Q: An aspartate sits amid nonpolar side chains on the target, a DUF1993 domain-containing protein from Umboniibacter. How does the starting nanobody meet it?

The target sequence is: MTALYELSVASYLRVLDGTIATMKKAQAFYEQQGLSGDEALQLRVAEDMWELRRQLHSVRHHSLNAARGLLRGEFNPPKDVEETDLNGAIGHLVADREELAAITAAEINALSGKPMYFRMTGVELPFTMENFVMSFTLPNLYFHAATVYNLLRADGVPLGKRDFLGQMRVGLI

The starting nanobody is: QVQLVESGGGLVQAGGSLRLSCAASGFPLEYYYNAWYRQAPGKEREWVAAILGLFQRIKYADSVKGRFTISRDNAKNTVYLQMNSLKPEDTAVYYCYVLEEDEYWGQGTQVTVSA

A: All structures and binding outcomes here are computed predictions, not measurements. Numbering runs sequentially along each chain, without an antibody scheme.

That aspartate is target Asp155. In the binder's CDR2 loop, Arg57 forms salt bridges with it and target Glu39, while Leu52 and Phe55 rest against it. Binder Lys59 also pairs with Glu39. From CDR1 and CDR3, binder Tyr33 and Leu99 lean on target Phe29.

Q: With that binder as the reference, what is the consequence of Gly53Asp, in brief?

A: A steep predicted decline. Binder Gly53 grazes target Ala154, Asp155 and Gly156, and the candidate has no reliable placement. An aspartate may crowd that loop and repel Asp155.

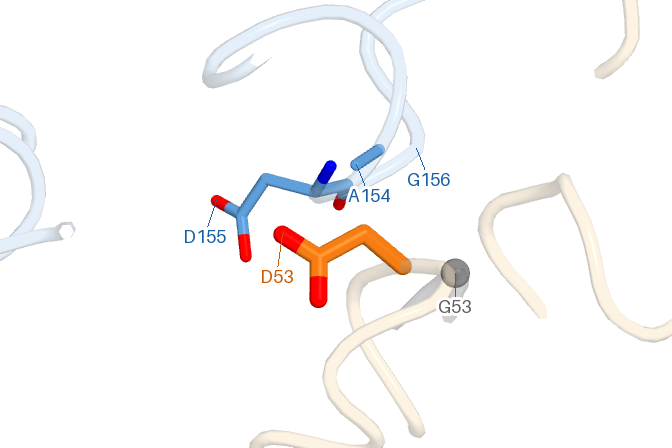
Gly53Asp is overlaid on the reference pose, with the old residue gray, the new orange, and target Ala154, Asp155 and Gly156 blue. In every panel, a dashed line is a polar contact in that particular model; some don't hold up in repeat predictions, and the text doesn't count them.

Q: Does Tyr32Ser + Leu52Phe + Gly53Tyr + Lys59Ser bind more or less avidly than the reference?

A: Far less avidly, by prediction. No trustworthy pose emerges. Two new rings may overfill the space beside target Asp155, and serine cannot reproduce binder Lys59's salt bridge to target Glu39.

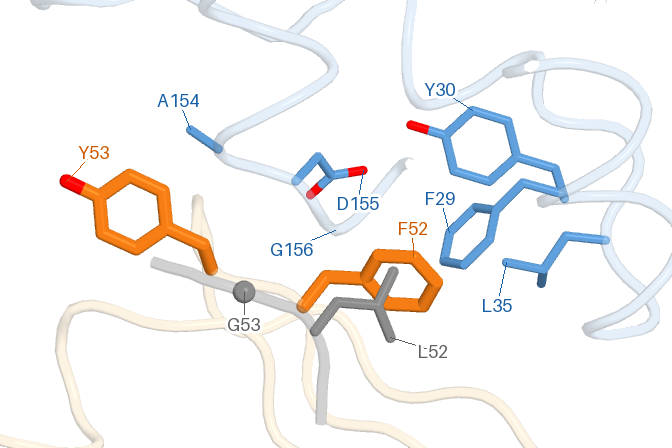
Leu52Phe and Gly53Tyr appear with target Leu35, Ala154 and Asp155.

Q: I need a binder at least as good as the reference. Does Tyr32Val + Leu52Ile + Leu54Asp + Phe55Leu qualify?

A: No, it is predicted to fall far short. In the reference, binder Phe55 nestles against target Leu43, Leu151, Ala154 and Asp155. The candidate's position is uncertain, but leucine may cover that patch poorly, and binder Asp54 adds an acid near an acidic surface.

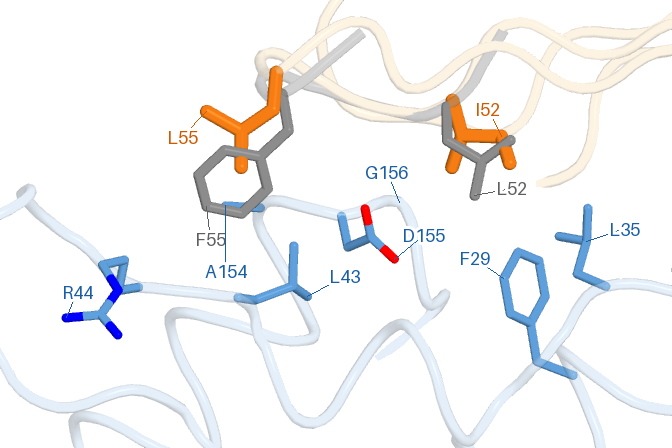
Phe55Leu and Leu52Ile are overlaid on the reference pose near target Leu35, Leu43 and Asp155.

Q: How would binding shift with Tyr31Ala + Leu52Ala + Phe55Ser + Leu99Phe?

A: It is expected to weaken sharply, with no convincing complex. Shrinking binder Leu52 and Phe55 plausibly strips away the nonpolar surface that covers target Leu35, Leu43 and Leu151.

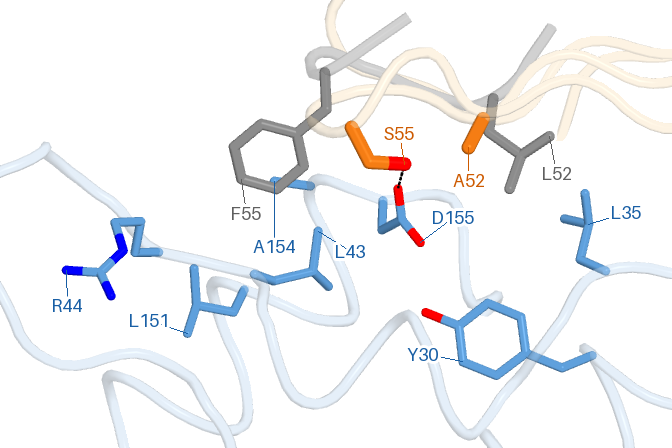
Phe55Ser and Leu52Ala appear with target Leu35, Leu43 and Leu151.

Q: Does Gly53Arg raise, lower or preserve binding?

A: It greatly lowers predicted binding. Glycine's light touch on the target loop gives way to an unsettled pose. Since both charges fare badly here, the likely issue is room, or a backbone shape that glycine adopts easily.

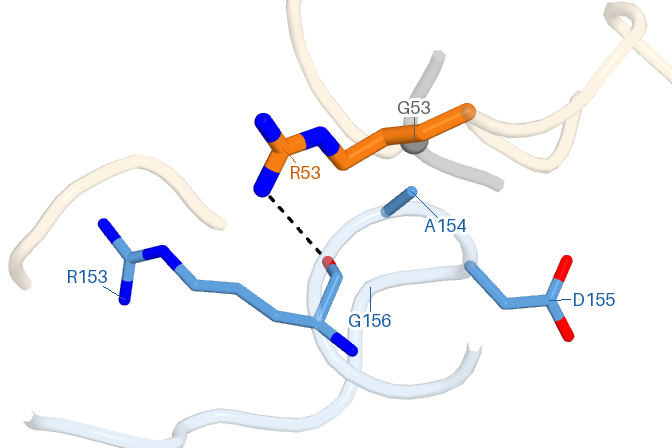
Gly53Arg appears beside target Arg153, Ala154, Asp155 and Gly156.

Q: Is Pro28Leu + Asn34Met + Ile58Leu + Glu101Lys a weaker or stronger partner?

A: Stronger, the predictions say, and it becomes the reference, carrying all four changes forward. None of these positions steadily touches the target before or after, so contacts do not explain the gain.

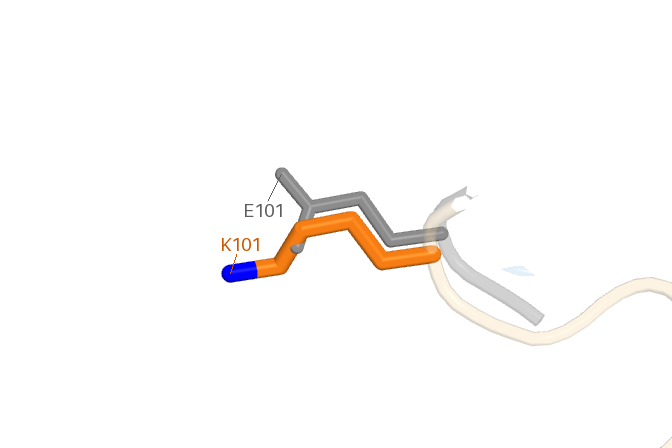
Glu101Lys is shown, with no target residue close enough to draw.

Q: In brief, what follows from Leu52Val + Gly53Ser + Leu54Thr + Glu100Ile?

A: A large predicted decline, without a dependable pose. In the reference, binder Leu52 lies against target Leu35 and Asp155, and binder Leu54 shares a backbone hydrogen bond with target Ala154. Putting beta-branched residues at both positions while replacing the glycine may distort this stretch.

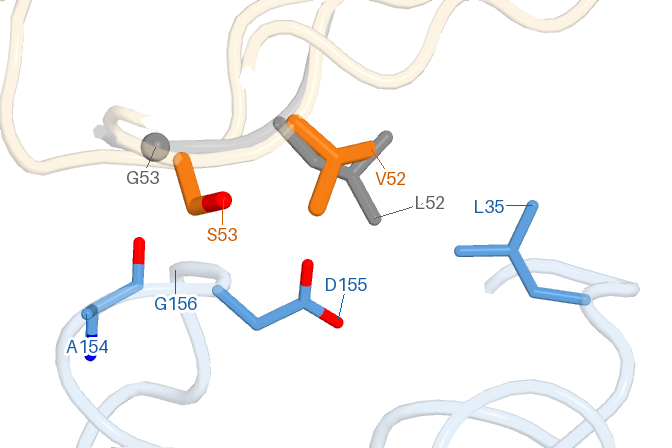
Leu52Val and Gly53Ser are overlaid on the reference pose near target Leu35 and Asp155.

Q: Does Leu99Val bind more or less avidly?

A: About equally, as modelled, so the reference keeps leucine. Both side chains contact target Phe29 and Pro158, suggesting that a smaller aliphatic group suffices on this nonpolar patch.

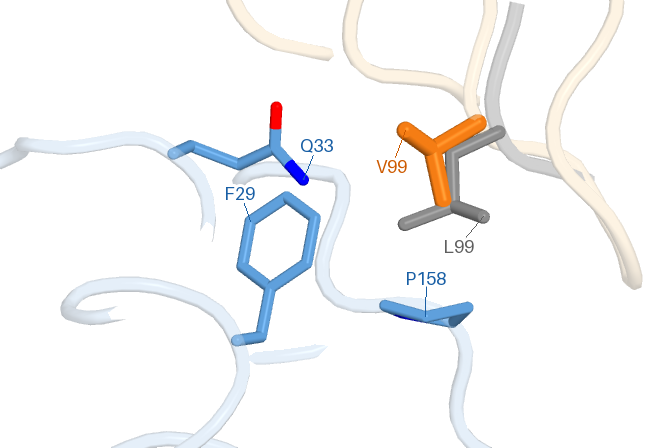
Leu99Val appears with target Phe29, Gln33 and Pro158.

Q: Does Glu30Gln at least match the reference?

A: Yes, it is predicted to surpass it, and becomes the new reference. Neither residue makes a lasting target contact. Removing a negative charge might ease the approach to an acidic site, but the contacts themselves offer no explanation.

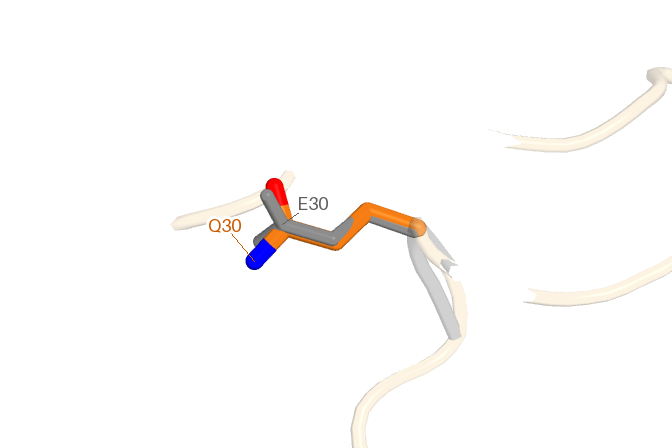
Glu30Gln is shown, with no target residue within drawing range.

Q: How would binding move with Leu52His + Leu54Trp + Tyr97Gln + Leu99Phe?

A: It is expected to weaken greatly. Binder His52 gains a hydrogen bond to target Asp155 but leaves target Leu35, which binder Trp47 now meets. Binder Trp54 keeps the backbone bond, Gln97 remains peripheral, and Phe99 adds contact with target Gln32. However, binder Tyr33 loses its hydrogen bond to target Gln33. The new contacts apparently fail to make up for the old.

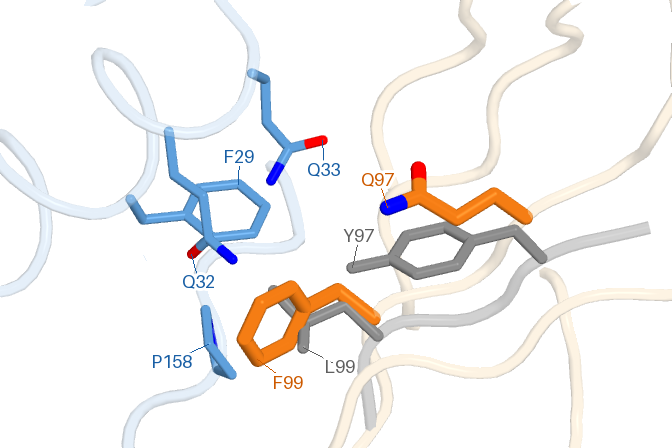
Leu99Phe and Tyr97Gln appear with target Phe29, Gln32, Gln33 and Pro158.

Q: Does Tyr31Met + Gly53Arg + Leu54Val + Leu99Pro raise, lower or preserve binding?

A: It lowers computed binding severely and leaves the placement unclear. Gly53Arg is already costly alone, and proline may also bend CDR3 away from target Phe29 and Pro158.

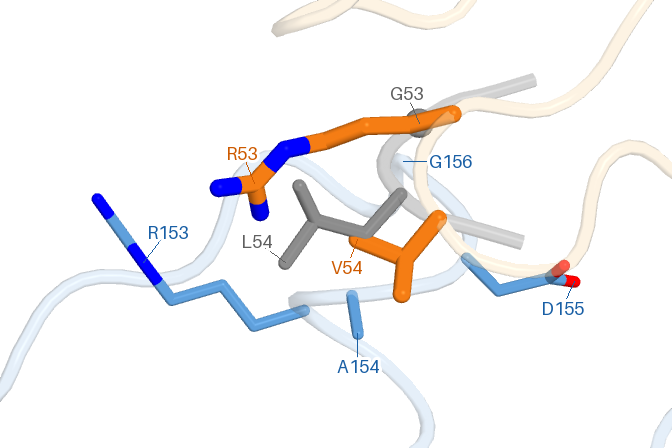
Gly53Arg and Leu54Val appear beside target Arg153 through Gly156.

Q: Is Leu52Pro + Phe55Val + Tyr97Leu + Leu99Asn a weaker or stronger partner?

A: Much weaker, by prediction, with no credible docking. Binder Leu52, Phe55 and Leu99 all supply nonpolar packing, which a rigid proline, a short valine and a polar asparagine probably cannot reproduce.

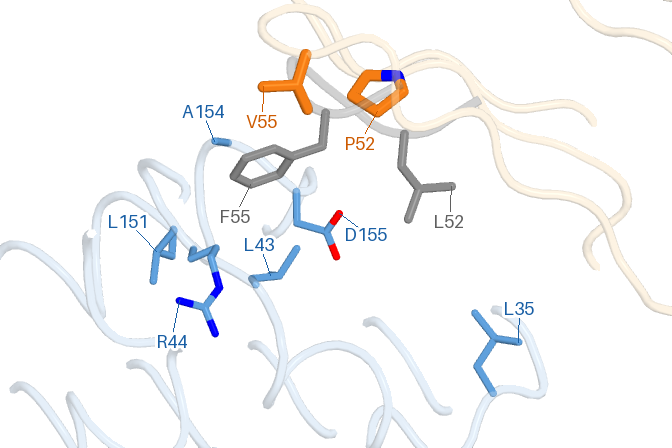
Phe55Val and Leu52Pro appear with target Leu35, Leu43 and Leu151.

Q: What is the short verdict on Tyr33Gly + Leu52Phe + Leu54Met + Tyr97Phe?

A: A major predicted decline. Binder Tyr33's packing on target Phe29, Gln33 and Leu35 disappears along with its hydrogen bond, and binder Phe52 now contacts those residues. Binder Met54 keeps only the backbone bond. Binder Phe97 and Tyr37 engage target Gln32, binder Trp47 meets target Gln33, and binder Tyr32 reaches target Pro158. This rearranged interface seems a poor substitute, though no single change can be blamed.

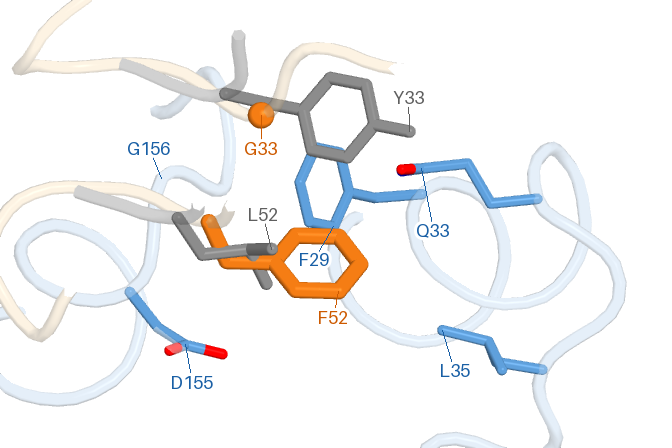
Leu52Phe and Tyr33Gly appear with target Phe29, Gln33 and Leu35.

Q: Does Arg57Ser bind more or less avidly?

A: Far less avidly, as computed, and no clear pose remains. Serine has neither the reach nor the charge to bridge target Glu39 and Asp155, so this lone change suggests that those salt bridges anchor the binder.

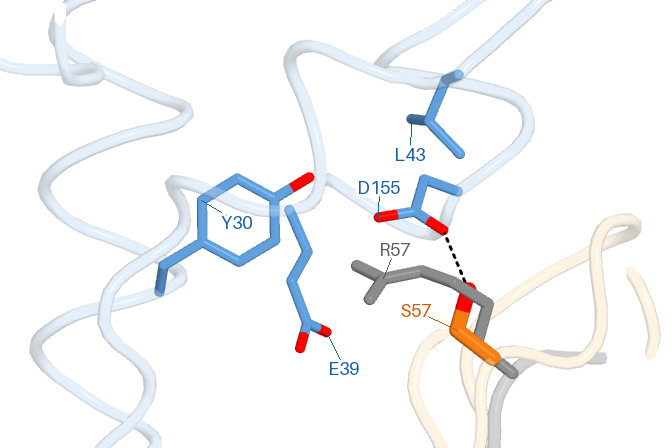
Arg57Ser appears with target Tyr30, Glu39, Leu43 and Asp155.

Q: Does Tyr32Phe + Phe55Val + Arg57Ile + Tyr97Phe clear the bar the reference sets?

A: No, its predicted binding falls far below, and its orientation is unresolved. Losing binder Arg57's salt bridges could be enough, and valine probably covers less of target Leu43 and Leu151 than phenylalanine does.

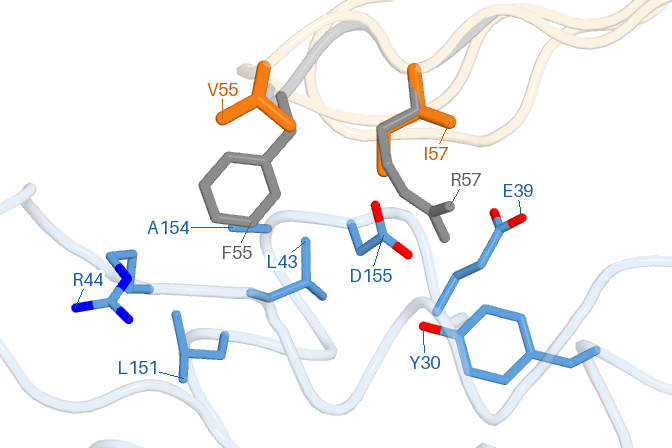
Phe55Val and Arg57Ile are overlaid on the reference pose near target Glu39, Leu43 and Asp155.

Q: How would binding shift with Gln30Arg + Tyr33Phe + Leu58Lys + Glu100Arg?

A: It is expected to weaken. Binder Phe33 still rests on target Phe29 and Gln33, but lacks the hydrogen bond and the contact with target Leu35. Binder Tyr31 also loses its backbone hydrogen bond to target Arg153. The other changed positions have little or no contact either way, so the missing hydroxyl is a plausible cause, though the added charges may matter too.

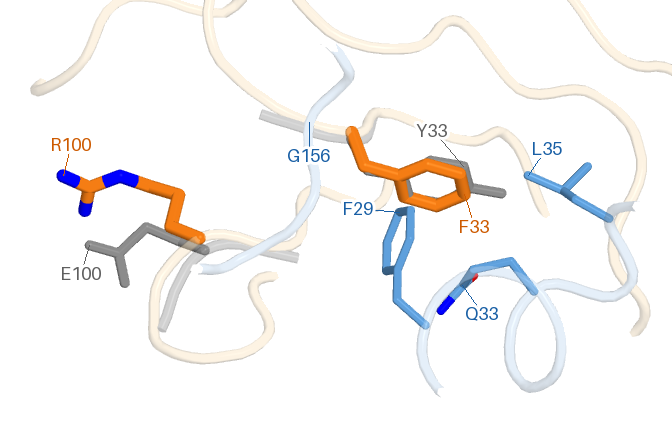
Tyr33Phe and Glu100Arg appear with target Phe29, Gln33 and Leu35.

Q: Does Tyr32Trp + Tyr33Asn + Gly53Asn + Arg57Asn raise, lower or preserve binding?

A: It lowers modelled binding drastically, with no well-defined complex. Asparagine likely cannot stand in for binder Tyr33's ring, Gly53's compactness or Arg57's charge.

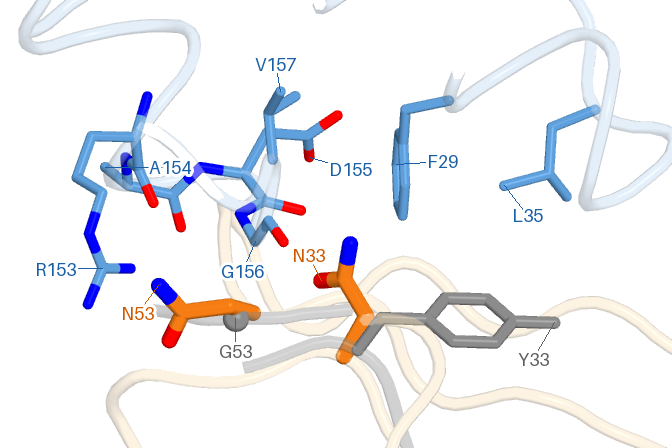
Tyr33Asn and Gly53Asn are overlaid on the reference pose near target Phe29, Leu35 and Asp155.

Q: Is Tyr31Trp + Tyr32Gly + Tyr33Leu + Phe55Trp a weaker or stronger partner?

A: Far weaker, the predictions suggest, and it cannot be placed with confidence. Leucine cannot make binder Tyr33's hydrogen bond to target Gln33, glycine may loosen CDR1, and tryptophan may be too bulky beside target Leu43 and Leu151.

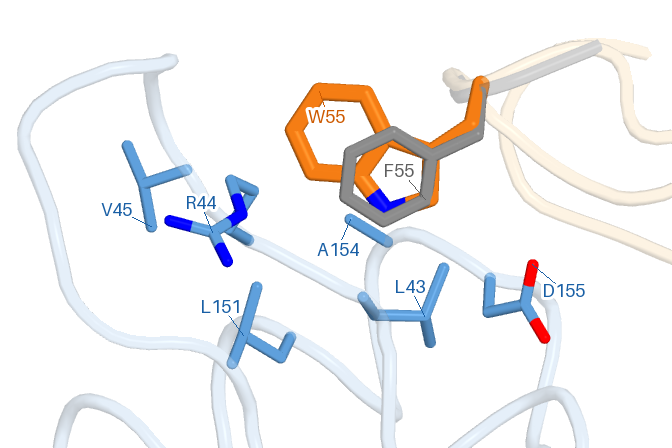
Phe55Trp appears with target Leu43, Leu151, Ala154 and Asp155.

Q: Which design is best overall?

A: The one carrying Pro28Leu + Glu30Gln + Asn34Met + Ile58Leu + Glu101Lys. It is predicted to bind far better than the start, with moderate confidence in its interface, although none of those changes steadily contacts the target.

Its sequence is: QVQLVESGGGLVQAGGSLRLSCAASGFLLQYYYMAWYRQAPGKEREWVAAILGLFQRLKYADSVKGRFTISRDNAKNTVYLQMNSLKPEDTAVYYCYVLEKDEYWGQGTQVTVSA

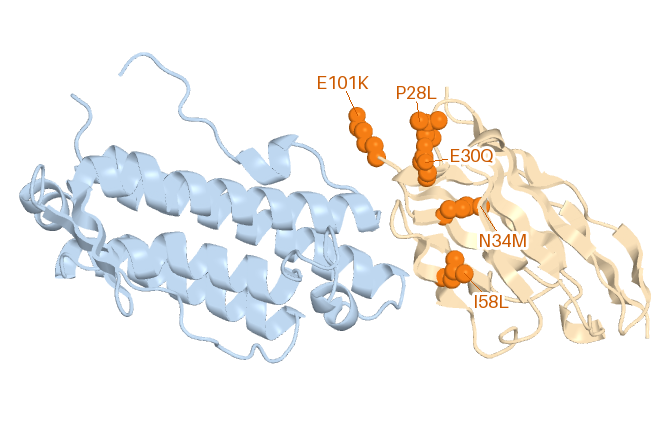
The whole complex shows the target in pale blue, the binder in pale orange, and side chains that differ from the start as orange spheres.

Q: What does this target want from a binder?

A: The predictions favor a long, positive side chain at binder position 57, where arginine reaches target Glu39 and Asp155, and glycine at binder position 53. Single changes support both. At binder position 99, either leucine or valine suits target Phe29 and Pro158.

Combined changes point less firmly to keeping the binder's aliphatic Leu52 against target Leu35, its aromatic Phe55 over target Leu43 and Leu151, and its positive Lys59 near target Glu39. They also favor binder Tyr33, with a ring for target Phe29 and a hydroxyl for target Gln33, and loop shapes that preserve the backbone hydrogen bonds of binder Tyr31 and Leu54.

The predicted gains come from positions outside this contact surface. Within it, the predictions argue against adding a side chain at position 53, removing the charge at 57, or replacing several packing residues at once.